Substitutions in a nanobody against a NifU family protein

The target is the SUF system NifU family Fe-S cluster assembly protein from Bacteria candidate phyla.

Target sequence: MSIYQEIILDHFQQPRNAGNIKNPTKTTTVNNSLCGDKIKMDICIKGDKIIDIKFFGKGCVISQASASLLTEHAKGKTKQELKKMTKTDIINLLKIDLGPNRIKCALLPLEALHKLLIE

Starting nanobody, numbered sequentially along the chain: EVQLVESGGGLVQPGGSLRLSCAASGSLSDILMKAWYRQAPGKGRELVAGIVELLGILYADSVKGRFTISRDNAKNTLYLQMNSLRPEDTAVYYCAFIAYLRGEWGPKQYWGQGTLVTVSS

A model of the two together, with the target as the first chain:
Amino acid sequence: MSIYQEIILDHFQQPRNAGNIKNPTKTTTVNNSLCGDKIKMDICIKGDKIIDIKFFGKGCVISQASASLLTEHAKGKTKQELKKMTKTDIINLLKIDLGPNRIKCALLPLEALHKLLIE
Amino acid sequence: EVQLVESGGGLVQPGGSLRLSCAASGSLSDILMKAWYRQAPGKGRELVAGIVELLGILYADSVKGRFTISRDNAKNTLYLQMNSLRPEDTAVYYCAFIAYLRGEWGPKQYWGQGTLVTVSS
């Protein structure tokens, strides 16, 4: 088993920042209507920084691990830094080769985060 | 309401074989991972083999080539064929499923009670 598969399993089985924020600054829910994946994301913003972030939802192993990795990465970052994140950044967090359908699972948490940063 | 029951453990000589079974019951909607873990005396629990959605079949390096994980989805049963057993394989073996319950969001982990495998002369 590769070290990157171990990281994905760790974040899937022991997700960082799973749950809900009491009185969040912003919250959103995104879904992939074709497969039923659905993720809620809550953030707390102070100034220009994300000071807390949590996620909760139903998804595949990849979307759950991606949400854990992304929320861990995002905590403490500025809104500007996170707005610049792309598909490539998500692939780099996961460090595993994904096909077209699996990349959509990986990108759902980033979609939620970007939505929170506009709204 | 979800139960996992392991069977097939026992005492076996080095070089021998055992086949573990894990029968799952209850109302699971989407199963993301089915796995065998083991815990040797005085050690932490470690993954032995798993069938993981989108990642496929994974093995710990220490068992690769000797152990084979398989499943029967119609019976909700997970298997571990253990060949060429060594004293170092002595442990309590646990079946684990990670899945959603119907109508619930976050996934849950379900564990069996374990089955003891002892490899010794």

All structures and binding effects described here are computed, not measured in a laboratory.

What happens when the nanobody takes D30E and E53P together? Asp30 in CDR1 forms a salt bridge with target Lys58, while Glu53 in CDR2 rests against target Cys60 and hydrogen-bonds to the Val61 backbone.

Prediction: Binding is reduced. Glu30 keeps the salt bridge, but Pro53 makes no lasting contact, and nanobody Tyr100 stops packing against target Gly59. The lost Glu53 contacts are the likelier cause, though the pair is not separated.

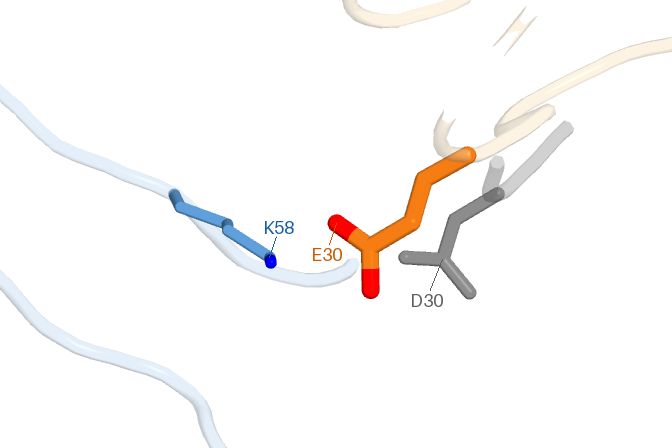
D30E beside target Lys58, with the old side chain gray, the new one orange and target residues blue. Here and below, any dashes link polar atoms that lie close in one sampled model; the description keeps to bonds found in a majority of the models.

How does M33I fare? Met33 in CDR1 lies across Leu9, Phe12 and Gln13 of a target helix.

Prediction: The calculation disfavors it. Ile33 retains only Phe12, which nanobody Pro107 now also touches. The shorter, branched side chain probably cannot span the helix as methionine does.

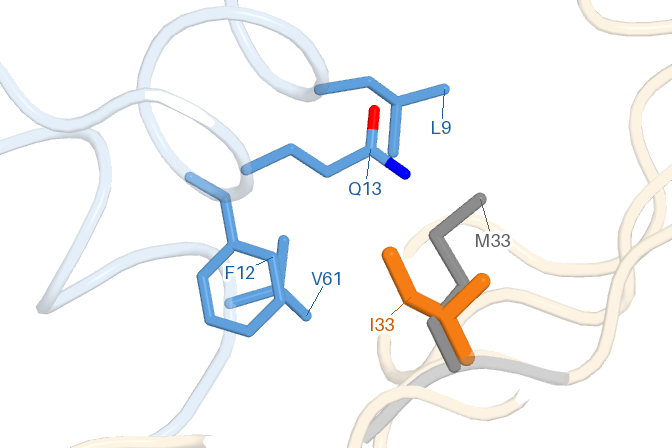
M33I with target Leu9, Phe12, Gln13 and Val61.

What about L32F with Y59I? Leu32 in CDR1 sits against target Phe12, and Tyr59 in CDR2 shares a backbone hydrogen bond with target Met1.

Prediction: Binding is sharply reduced, with no reliable model of the complex. Phenylalanine might crowd Phe12, or isoleucine might disturb the backbone pairing.

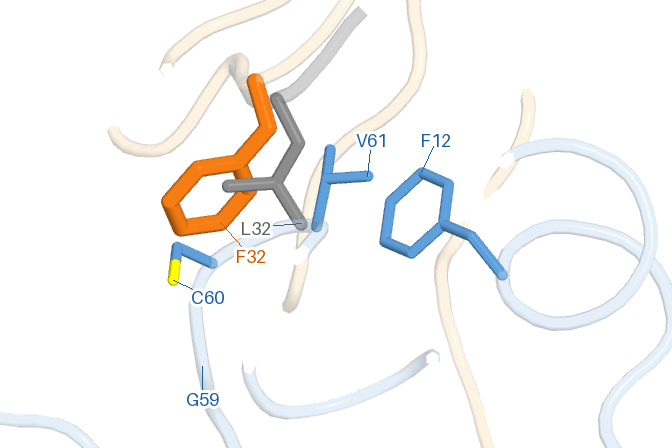
L32F with target Phe12, Gly59, Cys60 and Val61.

What does E53Y do alone? It puts an aromatic ring in place of the glutamate that meets target Cys60 and the Val61 backbone.

Prediction: This variant is expected to reduce affinity greatly, and its placement becomes uncertain. Glutamate's carboxylate suits the backbone NH at the start of a helix, a role tyrosine probably cannot fill.

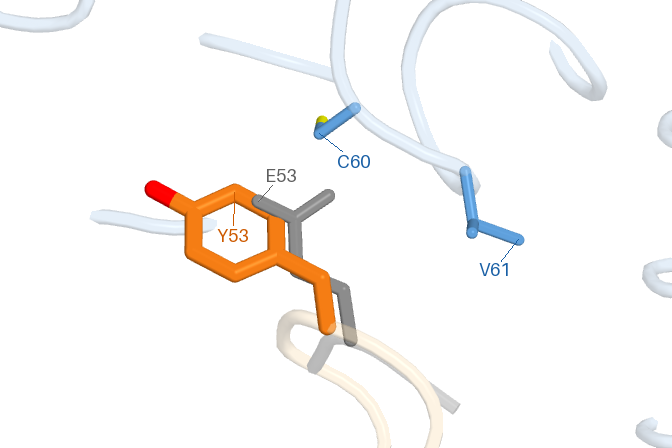
E53Y with target Cys60 and Val61.

How do L32S and L58Q work out? Leu32 touches target Phe12, while Leu58 in CDR2 covers target Met1 and Leu9.

Prediction: The pair is strongly disfavored and yields no dependable pose. Both substitutions bring polar groups to hydrophobic surfaces, so either could be responsible.

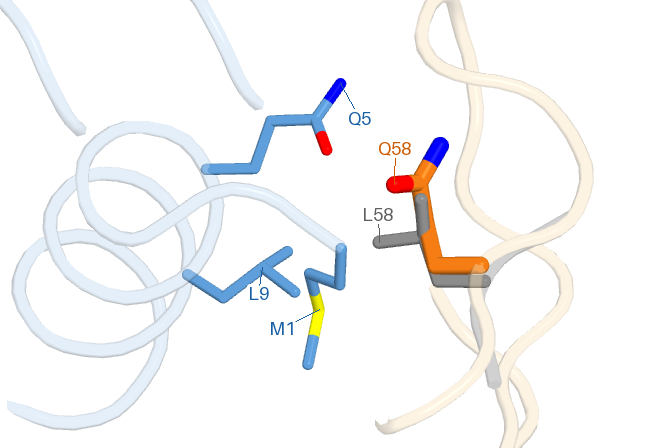
L58Q with target Met1, Gln5 and Leu9.

What if D30R reverses the charge facing target Lys58, the salt-bridge partner of Asp30?

Prediction: Binding is essentially unchanged. Arg30 pairs with target Asp37 instead, apparently trading one salt bridge for a comparable one.

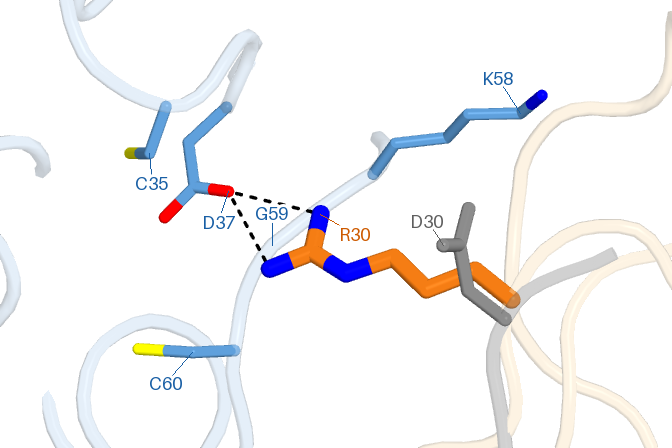
D30R near target Asp37 and Lys58.

What comes of E53I with L55M? Glu53 engages target Cys60 and Val61, while Leu55 in CDR2 only brushes target Ile8, Leu9, Val61, Ile62 and Ile96.

Prediction: Binding is reduced, and no pose is well supported. Isoleucine cannot make the Glu53 hydrogen bond, a plausible cause, although Met55 may contribute.

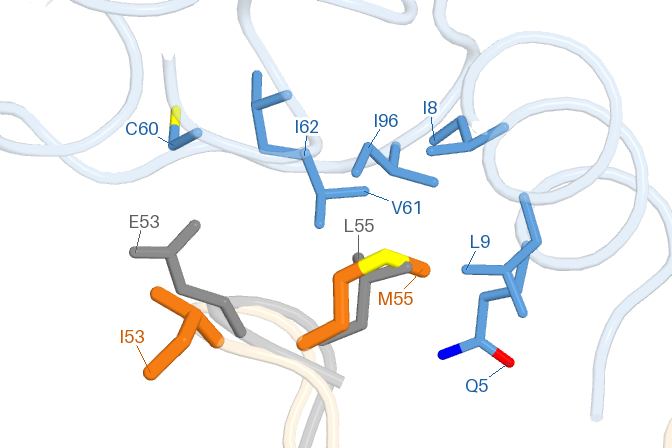
E53I and L55M with target Ile8, Leu9, Cys60, Val61, Ile62 and Ile96.

How does E53L combine with Y59V? Glu53 hydrogen-bonds to the backbone of target Val61, and Tyr59 pairs its backbone with target Met1.

Prediction: These substitutions diminish binding and leave the complex poorly defined. Their effects cannot be separated, but every variant lacking Glu53 has lost ground, suggesting that its polar contact matters.

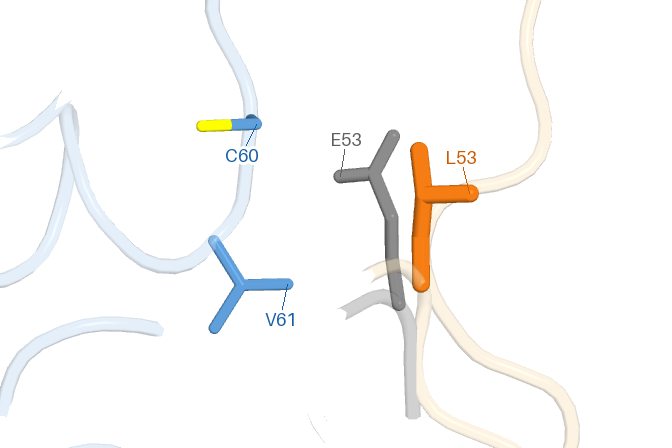
E53L with target Cys60 and Val61.

What is the effect of L54F? Leu54 in CDR2 nestles against target Cys60, Ile62 and Arg102, and its backbone hydrogen-bonds to Arg102.

Prediction: Binding stays about level. Phe54 touches the same residues without the hydrogen bond, so the extra bulk seems to bring no net benefit.

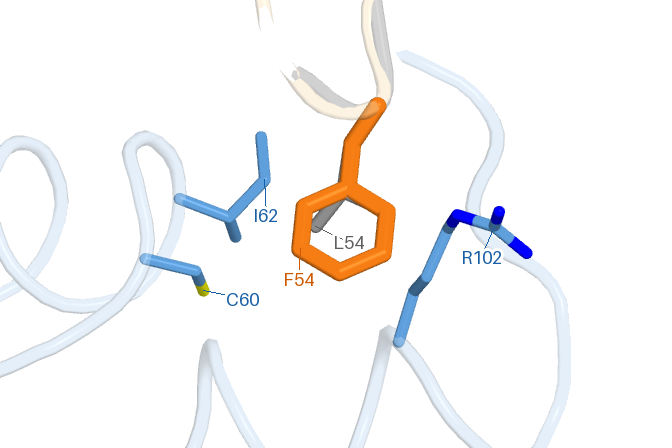
L54F with target Cys60, Ile62 and Arg102.

What about V52T? Val52 in CDR2 sits against target Leu9 and Val61.

Prediction: It is expected to reduce affinity severely, and no convincing pose emerges. Threonine has nearly valine's shape, so the likely problem is a hydroxyl pressed against hydrophobic side chains.

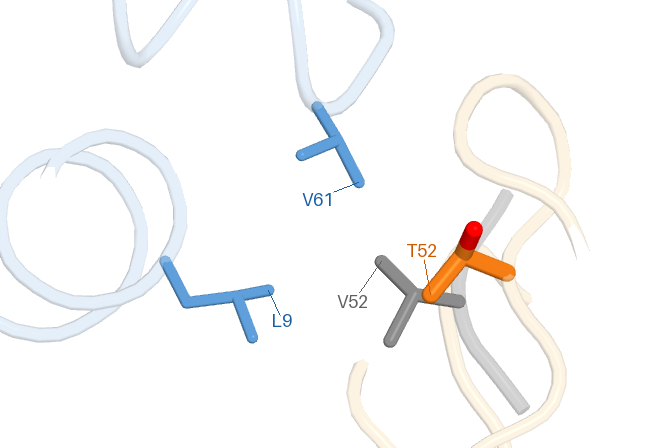
V52T with target Leu9 and Val61.

What follows from V52A with Y100L? Val52 contacts target Leu9 and Val61, while Tyr100 in CDR3 lies along target Lys58 and Gly59 and hydrogen-bonds to the Gly59 backbone.

Prediction: Binding falls steeply, with no trustworthy arrangement of the two proteins. Alanine may leave a gap at the sensitive position 52, but the share due to Leu100 is unknown.

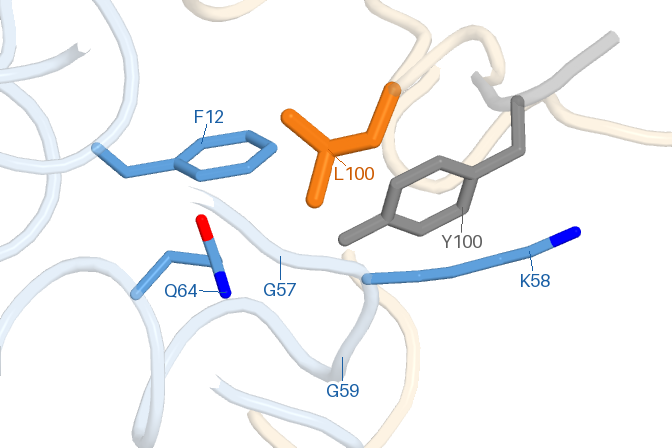
Y100L with target Phe12, Gly57, Lys58, Gly59 and Gln64.

What does L54G do? It removes the side chain that lies against target Cys60, Ile62 and Arg102.

Prediction: Binding is improved, and this becomes the best design so far. Gly54 only grazes Arg102, but nanobody Glu53 now forms a salt bridge with that arginine. Glycine may supply room or flexibility that neither leucine nor phenylalanine allows.

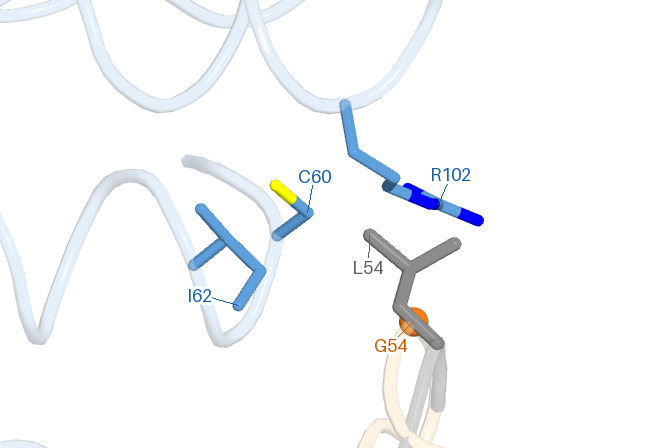
L54G with target Cys60, Ile62 and Arg102.

With Gly54 in place, how does S29Y fare? Ser29 in CDR1 makes only glancing contact with target Lys58.

Prediction: The calculation shows no real preference. Tyr29 also just skims Lys58, suggesting that this position is peripheral. Serine stays.

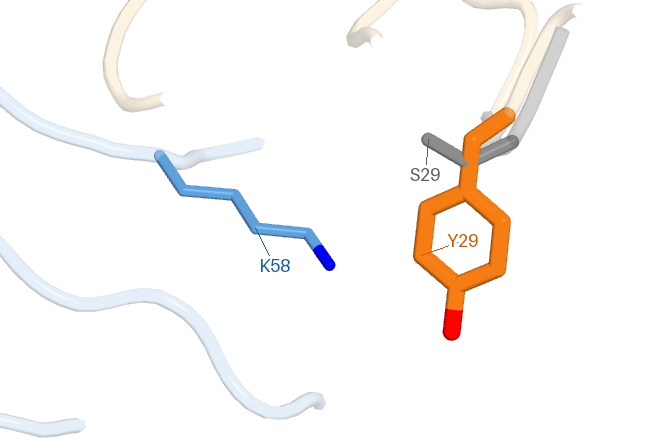
S29Y beside target Lys58.

What happens with Y100F and W105Y, both in CDR3? Tyr100 rests on target Lys58 and hydrogen-bonds to the Gly59 backbone, while Trp105 covers target Lys38, Phe56 and Gly57.

Prediction: The pair is expected to enhance affinity, and both are carried forward. Phe100 gives up the hydrogen bond but lies along Gly57, Lys58 and Gly59, while Tyr105 keeps Phe56 and Gly57. The smaller rings may settle better on this strand, though neither can be credited alone.

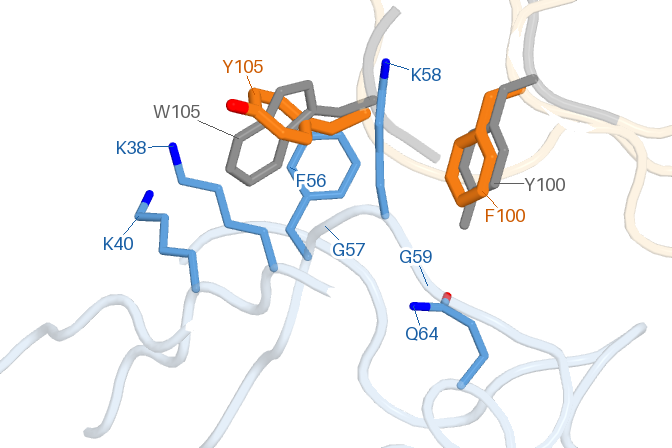
Y100F and W105Y with target Lys38, Phe56, Gly57, Lys58 and Gly59.

How does D30R behave in this background? In the best design so far, Asp30 has no persistent target contact.

Prediction: This time binding is reduced. Arg30 again bridges to target Asp37, so the contacts do not explain the decline. A substitution that is neutral in one background can be costly in another.

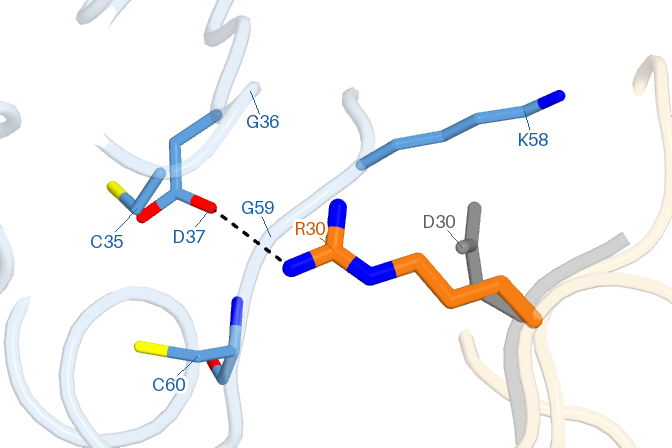
D30R near target Asp37, Lys58 and Gly59.

What does V52D do at the position facing target Leu9 and Val61?

Prediction: It is predicted to diminish binding drastically, leaving no credible pose. Burying a charge among hydrophobic residues is probably costly, in keeping with the result for threonine.

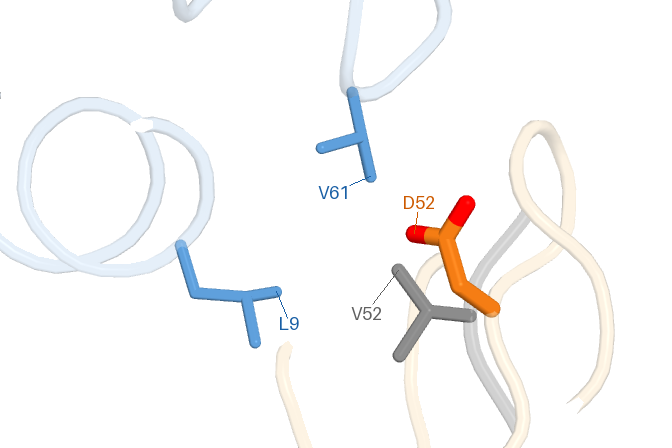
V52D with target Leu9 and Val61.

What about F100S? Phe100 stretches along target Gly57, Lys58 and Gly59.

Prediction: Binding is improved, and serine is kept. Ser100 hydrogen-bonds to target Gln64 and the Gly59 backbone. Nanobody Leu32, Leu55 and Leu101 gain packing against target Cys60, Ile62 and Ala18, respectively, while Met33 loses target Gln13 and Tyr105 loses target Phe56. The small polar side chain seems to let the nanobody settle into a shifted fit.

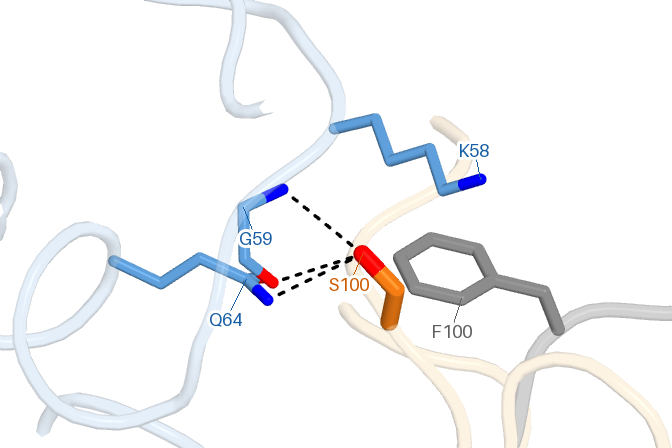
F100S with target Lys58, Gly59 and Gln64, with the old binder overlaid on the new pose.

This variant is the best overall. It carries L54G, Y100S and W105Y, has a confidently modelled interface, and is predicted to bind far better than the starting nanobody.

Final sequence: EVQLVESGGGLVQPGGSLRLSCAASGSLSDILMKAWYRQAPGKGRELVAGIVEGLGILYADSVKGRFTISRDNAKNTLYLQMNSLRPEDTAVYYCAFIASLRGEYGPKQYWGQGTLVTVSS

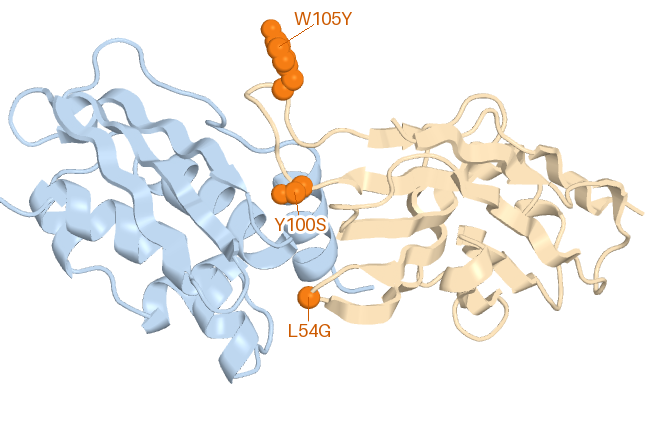
The final complex, with the target pale blue, the nanobody pale orange and side chains that differ from the start as orange spheres.

The predictions favor hydrophobic cover over the target's Leu9, Phe12 and Val61, supplied by nanobody Leu32, Met33, Val52, Leu55 and Leu58. Valine at 52 and the long methionine at 33 have the clearest support. The preference for leucine at 32, 55 and 58 is less certain, since they change only in paired substitutions.

Around that patch, the favored contacts are polar: nanobody Glu53 at the target's Val61 backbone, and a small serine at 100 reaching target Gly59 and Gln64. Glycine is preferred at 54, and aspartate remains the choice at 30, near target Lys58. Nanobody Tyr37 and Gln109 hydrogen-bond to target Gln13, and Tyr59 and Asp61 to target Met1, though none is tested alone.

The calculations argue against polar or charged residues at 52, a shorter branched residue at 33, and hydrophobic or aromatic replacements for Glu53. Added bulk at 29 or 54 brings no predicted gain, whereas smaller side chains at 54 and 100 do, probably by letting their neighbors fit the target better.